Mutating a minibinder against Stage III sporulation protein AH

The target was Stage III sporulation protein AH from Eubacteriales, or possibly one domain of it.

Target sequence: MKLQSLPTFLVRRKNWLLMAALALSLTAALLLRPSSPQAQRVTLPMTSAESSASPLEAFRISRDSAYQRDMTALETLISSENTDRAARQSAAEELQAYVALHQAQLALEGALLTSELAPCCAVVTDGSVTIVTEKQEITEQDTALVLTLVQVHTGVPASGVRIMTAQ

Starting binder sequence: DILFNISDEELELLIRAPEKLIEEYKEEIKEKEASGSDKEDIEEAKKILRGLEKLYEEYMKEYRRRKA

Predicted complex (target, then binder):
Amino acid sequence: MKLQSLPTFLVRRKNWLLMAALALSLTAALLLRPSSPQAQRVTLPMTSAESSASPLEAFRISRDSAYQRDMTALETLISSENTDRAARQSAAEELQAYVALHQAQLALEGALLTSELAPCCAVVTDGSVTIVTEKQEITEQDTALVLTLVQVHTGVPASGVRIMTAQ
Amino acid sequence: DILFNISDEELELLIRAPEKLIEEYKEEIKEKEASGSDKEDIEEAKKILRGLEKLYEEYMKEYRRRKA
């Protein structure tokens, strides 16, 4: 396992499952996006898409699209007259949690802007953080910095952190 | 640089994080050595520990500078 030598092997298996779920979600979003003509029009300009469609930027666009879709769904549940009080309360709590995770994600990316890992993208979920960077070789100093910033901004322990290189 | 224009409170958080992580990595290395884990995994963990110690010293250097 080249990308991770995190402290525990059990956490490595859980991280792989979380990354698989994220990758599956991203793949599903891309498949659903092609069934949406507007999403495909964004990617149709070959020259523009190729120059702006780096693996990292494509990942960022998909992540942000999924965030917006989820926010819209939760806001619809909260505002719908057909949503009962308990469901509305639950959706509001989920919305707050989702916003907090997104803000931690942005703060973490902002903190990494001055590092050698930039440009990079962060995905923060409950209990895990994944950093996707264009840097091809991840040094021990890079890993230490990521672990430090993740602890500060999210509280996620080292066992929940994964760093990946974008190709 | 993350130290650029950060508050004293933010700097204290930046010091506490590597302090916690250093302790965790020392325990993890100790467990790996006791269990006979692969030497490559142990060496990688030690490299990360050295990186954390370097960050801690860098942040403490700035902290002491601010207190001077």
């Amino acid at each position: 396992m080249k990308l991770q030598s995190l402290p525990t092997f059990l956490v490595r298996r859980k991280n792989w499952l979380l990354m698989a779920a994220l990758a599956l979600s991203l793949t599903a979003a891309l498949l659903l996006r092609p069934s949406s003509p507007q999403a495909q029009r964004v990617t149709l300009p070959m020259t523009s898409a190729e120059s702006s469609a780096s693996p990292l930027e494509a990942f960022r666009i998909s992540r942000d699209s999924a965030y917006q879709r989820d926010m819209t769904a939760l806001e619809t549940l909260i505002s719908s007259e057909n949503t009962d009080r308990a469901a509305r309360q639950s959706a509001a709590e989920e919305l707050q949690a989702y916003v907090a995770l997104h803000q931690a994600q942005l703060a973490l990316e902002g903190a990494l802007l001055t590092s050698e890992l930039a440009p990079c993208c962060a995905v923060v979920t409950d209990g895990s953080v994944t950093i996707v960077t264009e840097k091809q070789e991840i040094t021990e100093q890079d890993t230490a910095l990521v672990l430090t910033l993740v602890q500060v901004h999210t509280g996620v322990p080292a066992s929940g952190v994964r760093i990946m290189t974008a190709q | 640089d993350i130290l650029f224009n950060i508050s004293d409170e933010e700097l204290e958080l930046l010091i506490r994080a590597p302090e916690k992580l250093i302790e965790e990595y020392k325990e993890e290395i100790k467990e790996k050595e006791a269990s006979g884990s692969d030497k490559e995994d142990i060496e990688e963990a030690k490299k990360i520990l050295r990186g954390l110690e370097k960050l801690y010293e860098e942040y403490m250097k700035e902290y002491r500078r601010r207190k001077a």

All structures were computed, and so was every judgment of whether a mutation strengthened, weakened or maintained binding; nothing was measured.

The first mutant carried K32Y, which was predicted to be severely damaging. K32, in the binder's first helix, had no consistent contact with the target, and with tyrosine there the complex could not be modelled reliably. The mutation exchanged a flexible, charged side chain for a bulky aromatic one, but the contacts did not explain why that mattered. The starting design remained the current lead.

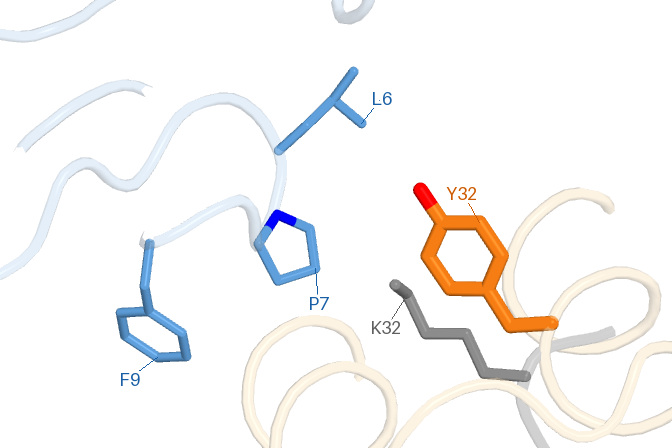
K32Y is shown with target L6, P7 and F9, with the old side chain gray, the new one orange and target residues blue, as in all the close-ups. In every panel, a dashed line is a polar contact in that particular model; the text goes by what most predictions agree on, which may be fewer bonds.

The next mutant combined E28I in the first helix with E44D in the second, and it underperformed in silico. Neither position touched the target consistently, before or after. Isoleucine removed a charge, while aspartate kept one on a shorter side chain. Both are less favorable in helices than glutamate, so a cost to the binder's fold was possible, though it could not be assigned to either mutation.

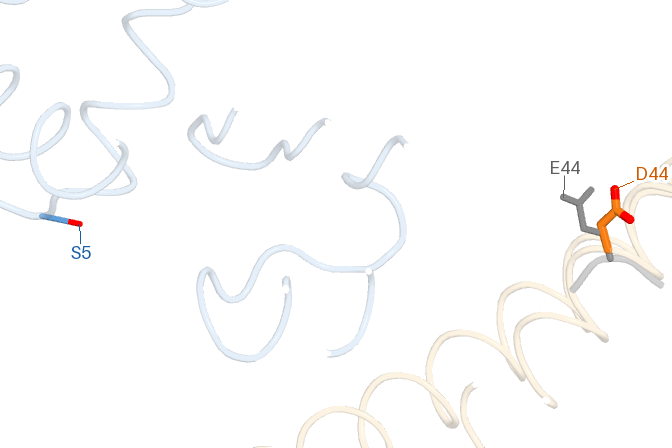
E44D is shown with target S5.

For D1S with Y25M, the predicted effect was strongly negative. Binder D1, at the tip of the N-terminal loop, had only grazed target T114, whereas Y25 in the first helix had rested against target L147. The mutant had no dependable placement on the target. Methionine is hydrophobic but lacks a broad, rigid ring, and it may have covered the leucine less well, although the two mutations were not separated.

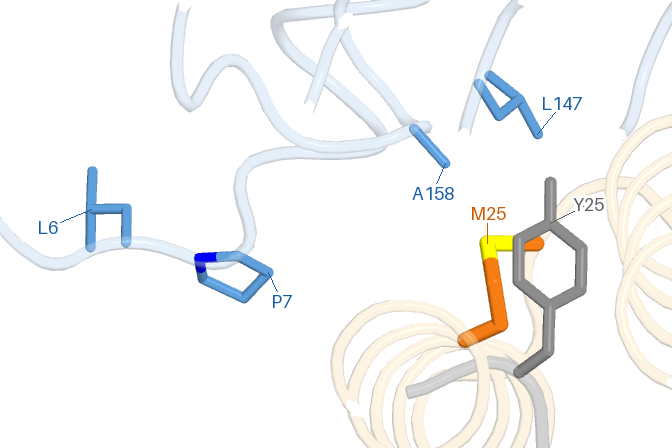
Y25M is shown with target L6, P7, L147 and A158.

L14M and I48V together were predicted to be very harmful. In the binder's first helix, L14 had lightly touched target T148, L149 and V152, and in its second, I48 had leaned on target T143. No reliable complex emerged for the mutant. Both mutations look conservative, but valine is a carbon shorter than isoleucine and methionine is shaped differently from leucine, so either could have loosened the fit.

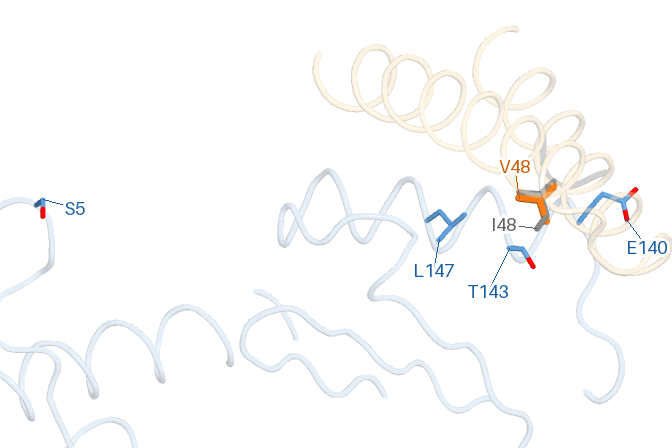
I48V is shown with target S5, E140, T143 and L147.

K32Y was then paired with E44V, and the mutant underperformed badly in silico. Neither original binder residue had a persistent target contact, and the mutant's position on the target was uncertain. Since K32Y alone had done similar damage, the result said little about valine at position 44.

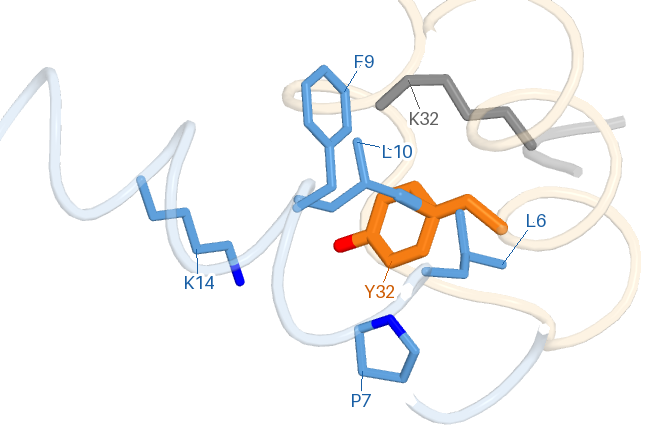
K32Y is shown with target L6, P7, F9, L10 and K14.

The combination of K20N and Y59Q was predicted to be highly damaging. Binder K20, in the first helix, had brushed target Q151, and Y59, in the second, had brushed target L145 and T148. The mutant could not be placed with confidence. Asparagine gave up lysine's reach and charge, and glutamine gave up an aromatic surface beside a target leucine. Either loss might have mattered more than such light contacts suggested.

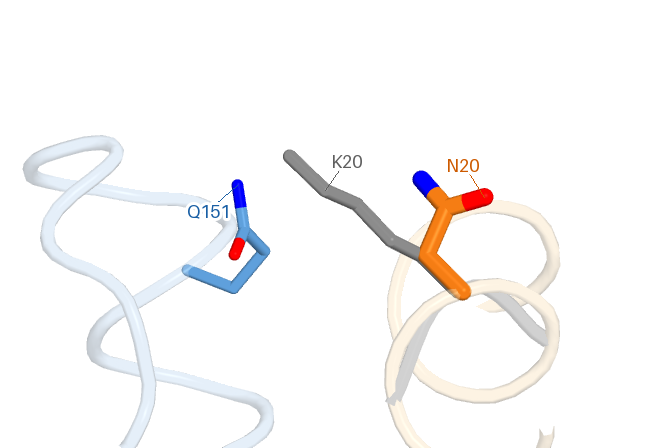
K20N is shown with target Q151, with the mutant laid onto the earlier design's pose.

I2V with L52F had a large negative predicted effect. I2, in the binder's N-terminal loop, had lain against target L149, and L52, in the second helix, against target A144. Again there was no trustworthy complex to inspect. A small target alanine lets a helix approach closely, so phenylalanine may have been too large there, but the shortening at position 2 could also have contributed.

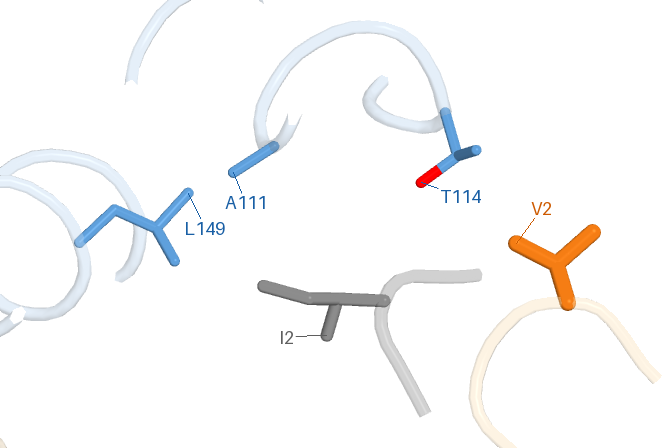
I2V is shown with target A111, T114 and L149, with the mutant laid onto the earlier design's pose.

A mutant bearing A17I and E44L fell far below the current lead in silico. Binder A17, in the first helix, had fitted against target T148 and Q151, while E44 had no regular partner. The mutant gave no convincing bound arrangement. Where a lone methyl group already reaches the target, a branched isoleucine may push the helices apart. That was a plausible cause, though the loss of charge at position 44 was not excluded.

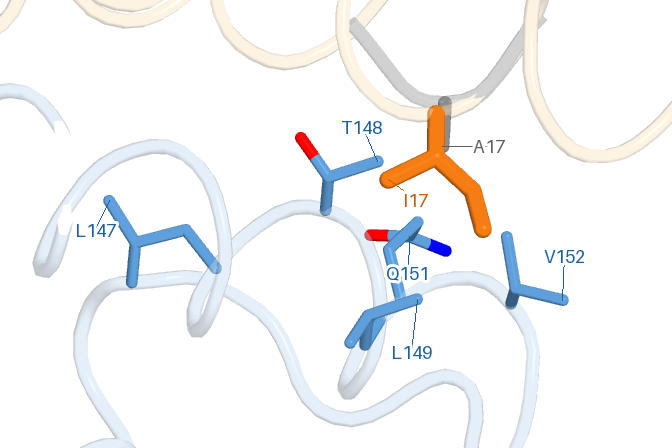
A17I is shown with target L147, T148, L149, Q151 and V152, with the mutant laid onto the earlier design's pose.

S37A and K47H were jointly predicted to be very harmful. S37 sat in the loop between the binder's helices with no lasting target contact, and K47, in the second helix, had lain against target E140. The modelled complex became unreliable. A long, positive lysine is a natural neighbor for glutamate, whereas histidine is shorter and mostly neutral. The loop mutation might have played a part as well.

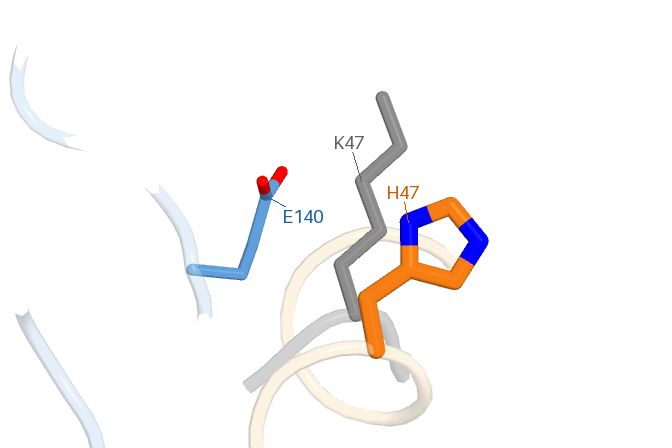
K47H is shown with target E140.

K20A, made alone, was predicted to be severely damaging. The binder's lysine had only skimmed target Q151, yet with alanine no reliable pose was found. Together with the mutant containing K20N, this suggested that length or positive charge was useful here, although so slight a contact did not account for so large an effect.

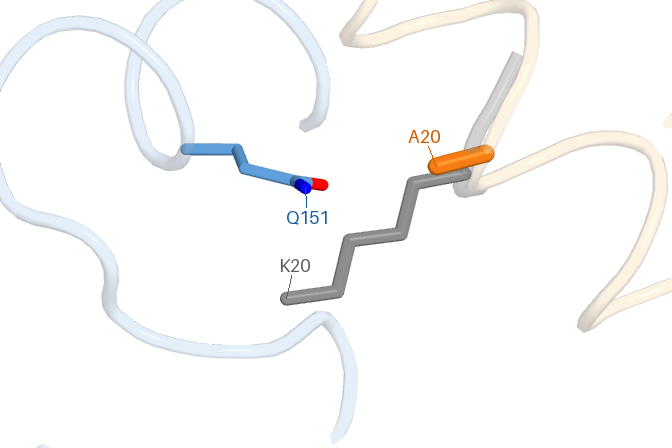
K20A is shown with target Q151.

The mutant carrying P18S and E44D outperformed the current lead in silico. Binder P18, in the first helix, had pressed against target T148, and serine touched it only lightly. Position 44 still had no consistent contact. Elsewhere, binder I2 lost its packing with target L149, and A17 lost its packing with T148, so the contacts did not explain the gain. Replacing proline restores a backbone NH and frees the backbone, which may have let the helix settle differently. E44D had also appeared in an underperforming mutant, but neither mutation was tested alone. Both were carried forward in the new current lead.

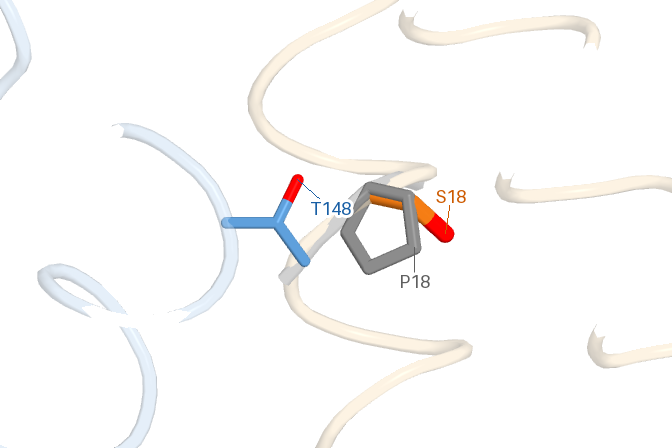
P18S is shown with target T148.

On this background, the predicted effect of Y59R was strongly negative. The binder's tyrosine had made glancing contact with target L145 and T148, and the arginine mutant could not be positioned reliably. Both arginine and the earlier glutamine replaced a ring with a flexible polar chain, so the aromatic surface may have been needed, either against the target or within the binder. Y59 was retained.

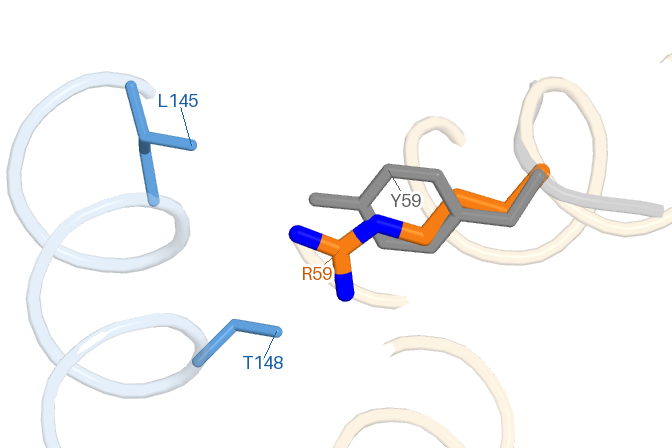
Y59R is shown with target L145 and T148, with the mutant laid onto the earlier design's pose.

D1S together with I2Y was predicted to be advantageous. In the current lead, neither of these binder loop residues had held a consistent target contact. S1 still had none, but Y2 reached target A111, and binder Y59 now settled against target T148. The larger ring may have bridged a gap that isoleucine could not, although removing the charge of D1 could also have helped. The double mutant became the current lead.

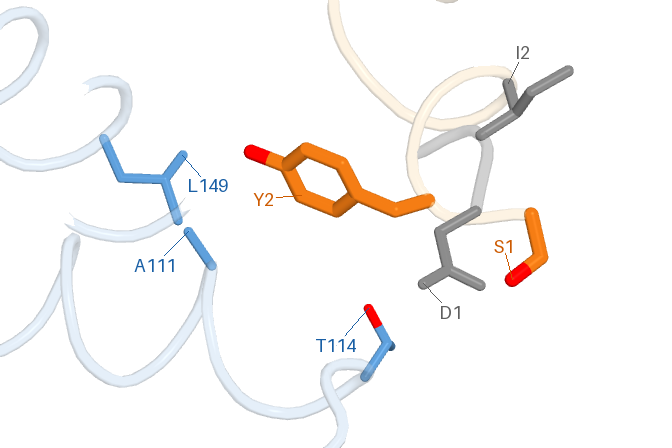
I2Y and D1S are shown with target A111, T114 and L149, with the old binder laid onto the new pose.

Y25F with I48T was predicted to be harmful. At binder position 25, phenylalanine kept the contact with target L147 and added one with A158. Binder I48 had been seated against target E140 and T143, but threonine only grazed T143, A144 and L147. An unfavorable approach between binder D44 and target E140, both negative, also disappeared. The weaker packing of the smaller, more polar threonine seemed the likeliest cost, though it was not isolated. Neither mutation was kept.

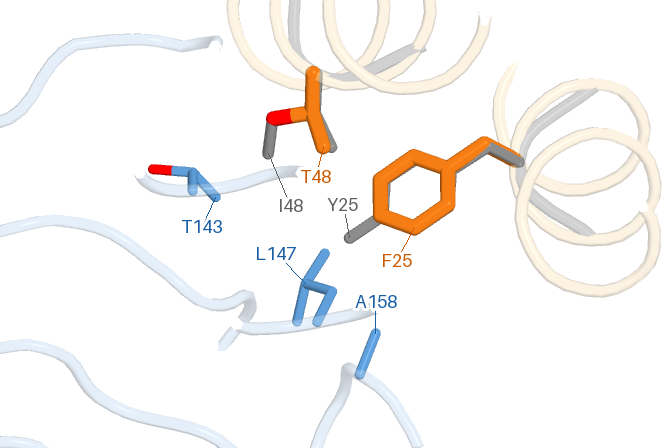
I48T and Y25F are shown with target T143, L147 and A158, with the old binder laid onto the new pose.

The single mutation L14R was predicted to be helpful. Binder L14 had rested on target V152, and arginine lay against both V152 and L149. Arginine has a long nonpolar stem, which probably let it cover these hydrophobic residues while leaving its charged end near water. Binder E10 also gained a hydrogen bond to target H153, and D44 no longer sat close to the like charge of target E140. These changes apparently outweighed the loss of packing between binder Y2 and target A111 and between binder I48 and target E140. This mutant became the current lead.

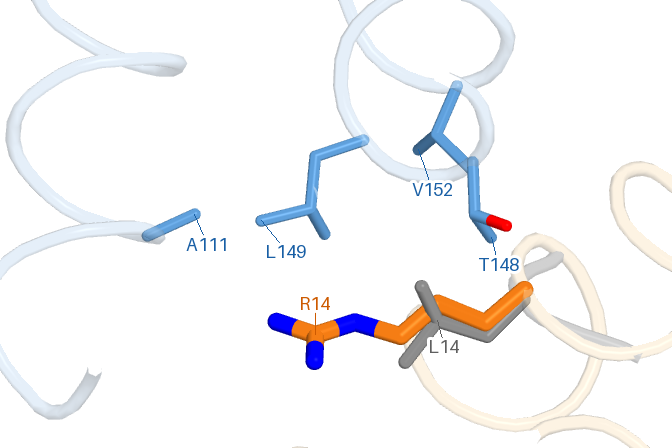
L14R is shown with target A111, T148, L149 and V152, with the old binder laid onto the new pose.

Y25F and I48T were tried again with R14 in place, and the pair was predicted to be tolerated, with about no net change. Binder F25 again touched target A158 as well as L147. T48 traded isoleucine's firm contact with target T143 for light touches on T143 and L147, and binder K47 lost its packing with target E140. I48 had already ceased to pack against E140, so there may have been less to lose this time. The current lead was unchanged.

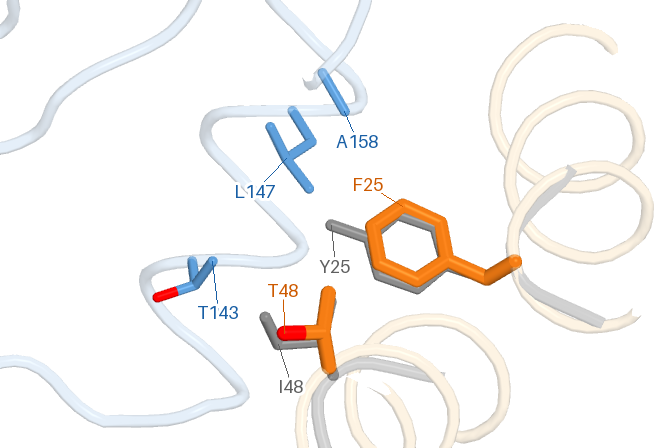
Y25F and I48T are shown with target T143, L147 and A158.

R14I combined with L21T underperformed by a wide margin in silico. Both positions were in the binder's first helix. Where R14 had covered target L149 and V152, isoleucine only skimmed T148 and V152. Where L21 had spanned target L147 and T148, threonine held only L147. The binder shifted, and its E10 lost the hydrogen bond to target H153. New packing of binder A17 on target V152 and binder I48 on target E140 did not compensate. Both replacements were shorter and branched near the backbone, so reduced reach was a likely cause, with the share of each unknown.

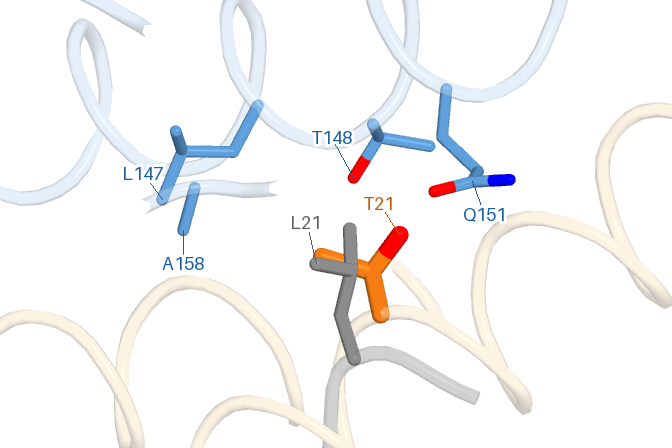
L21T is shown with target L147, T148, Q151 and A158.

The best design overall was the lead established by L14R, which carried D1S, I2Y, L14R, P18S and E44D. It far outperformed the starting design in silico, and its interface was predicted with confidence.

Final binder sequence: SYLFNISDEELELRIRASEKLIEEYKEEIKEKEASGSDKEDIEDAKKILRGLEKLYEEYMKEYRRRKA

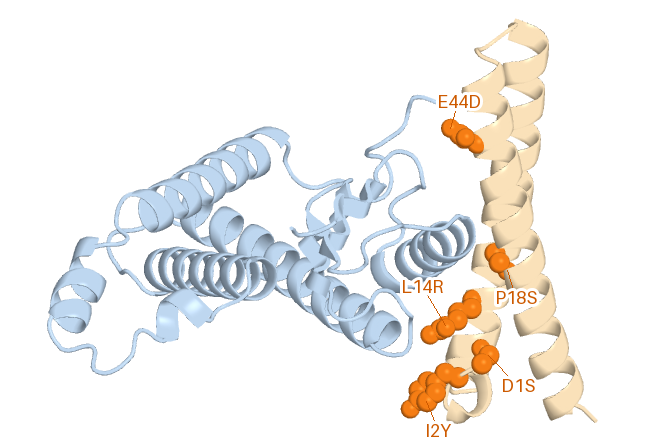
The whole final complex is shown with the target pale blue, the binder pale orange and the side chains that differ from the start as orange spheres.

The predictions favored a binder that laid mostly nonpolar side chains along the target's helical stretch from E140 to H153. From the binder's first helix, L13 covered target V152, a small A17 fitted against Q151, L21 spanned L147 and T148, and an aromatic residue at position 25 met L147. From the second helix, binder I48, L52 and L55 supplied aliphatic packing against target T143, A144, and L145 with T148, respectively. Long charged side chains suited the ends of this patch: binder R14 across target L149 and V152, the best-supported single gain, along with E10 bonded to H153 and K47 beside E140. In the final model, the ring of binder Y2 rested on target T114.

The predictions argued most directly against cutting binder K20 to alanine, replacing Y59 with arginine or putting tyrosine at position 32, even though those positions had little or no target contact in the starting design. With less certainty, because the mutations came in pairs, they disfavored extra bulk at binder positions 17 and 52, loss of the ring at 25, and shorter side chains at 14, 21 and 47. At position 48 they leaned toward keeping isoleucine, although threonine was tolerated alongside F25 once R14 was present.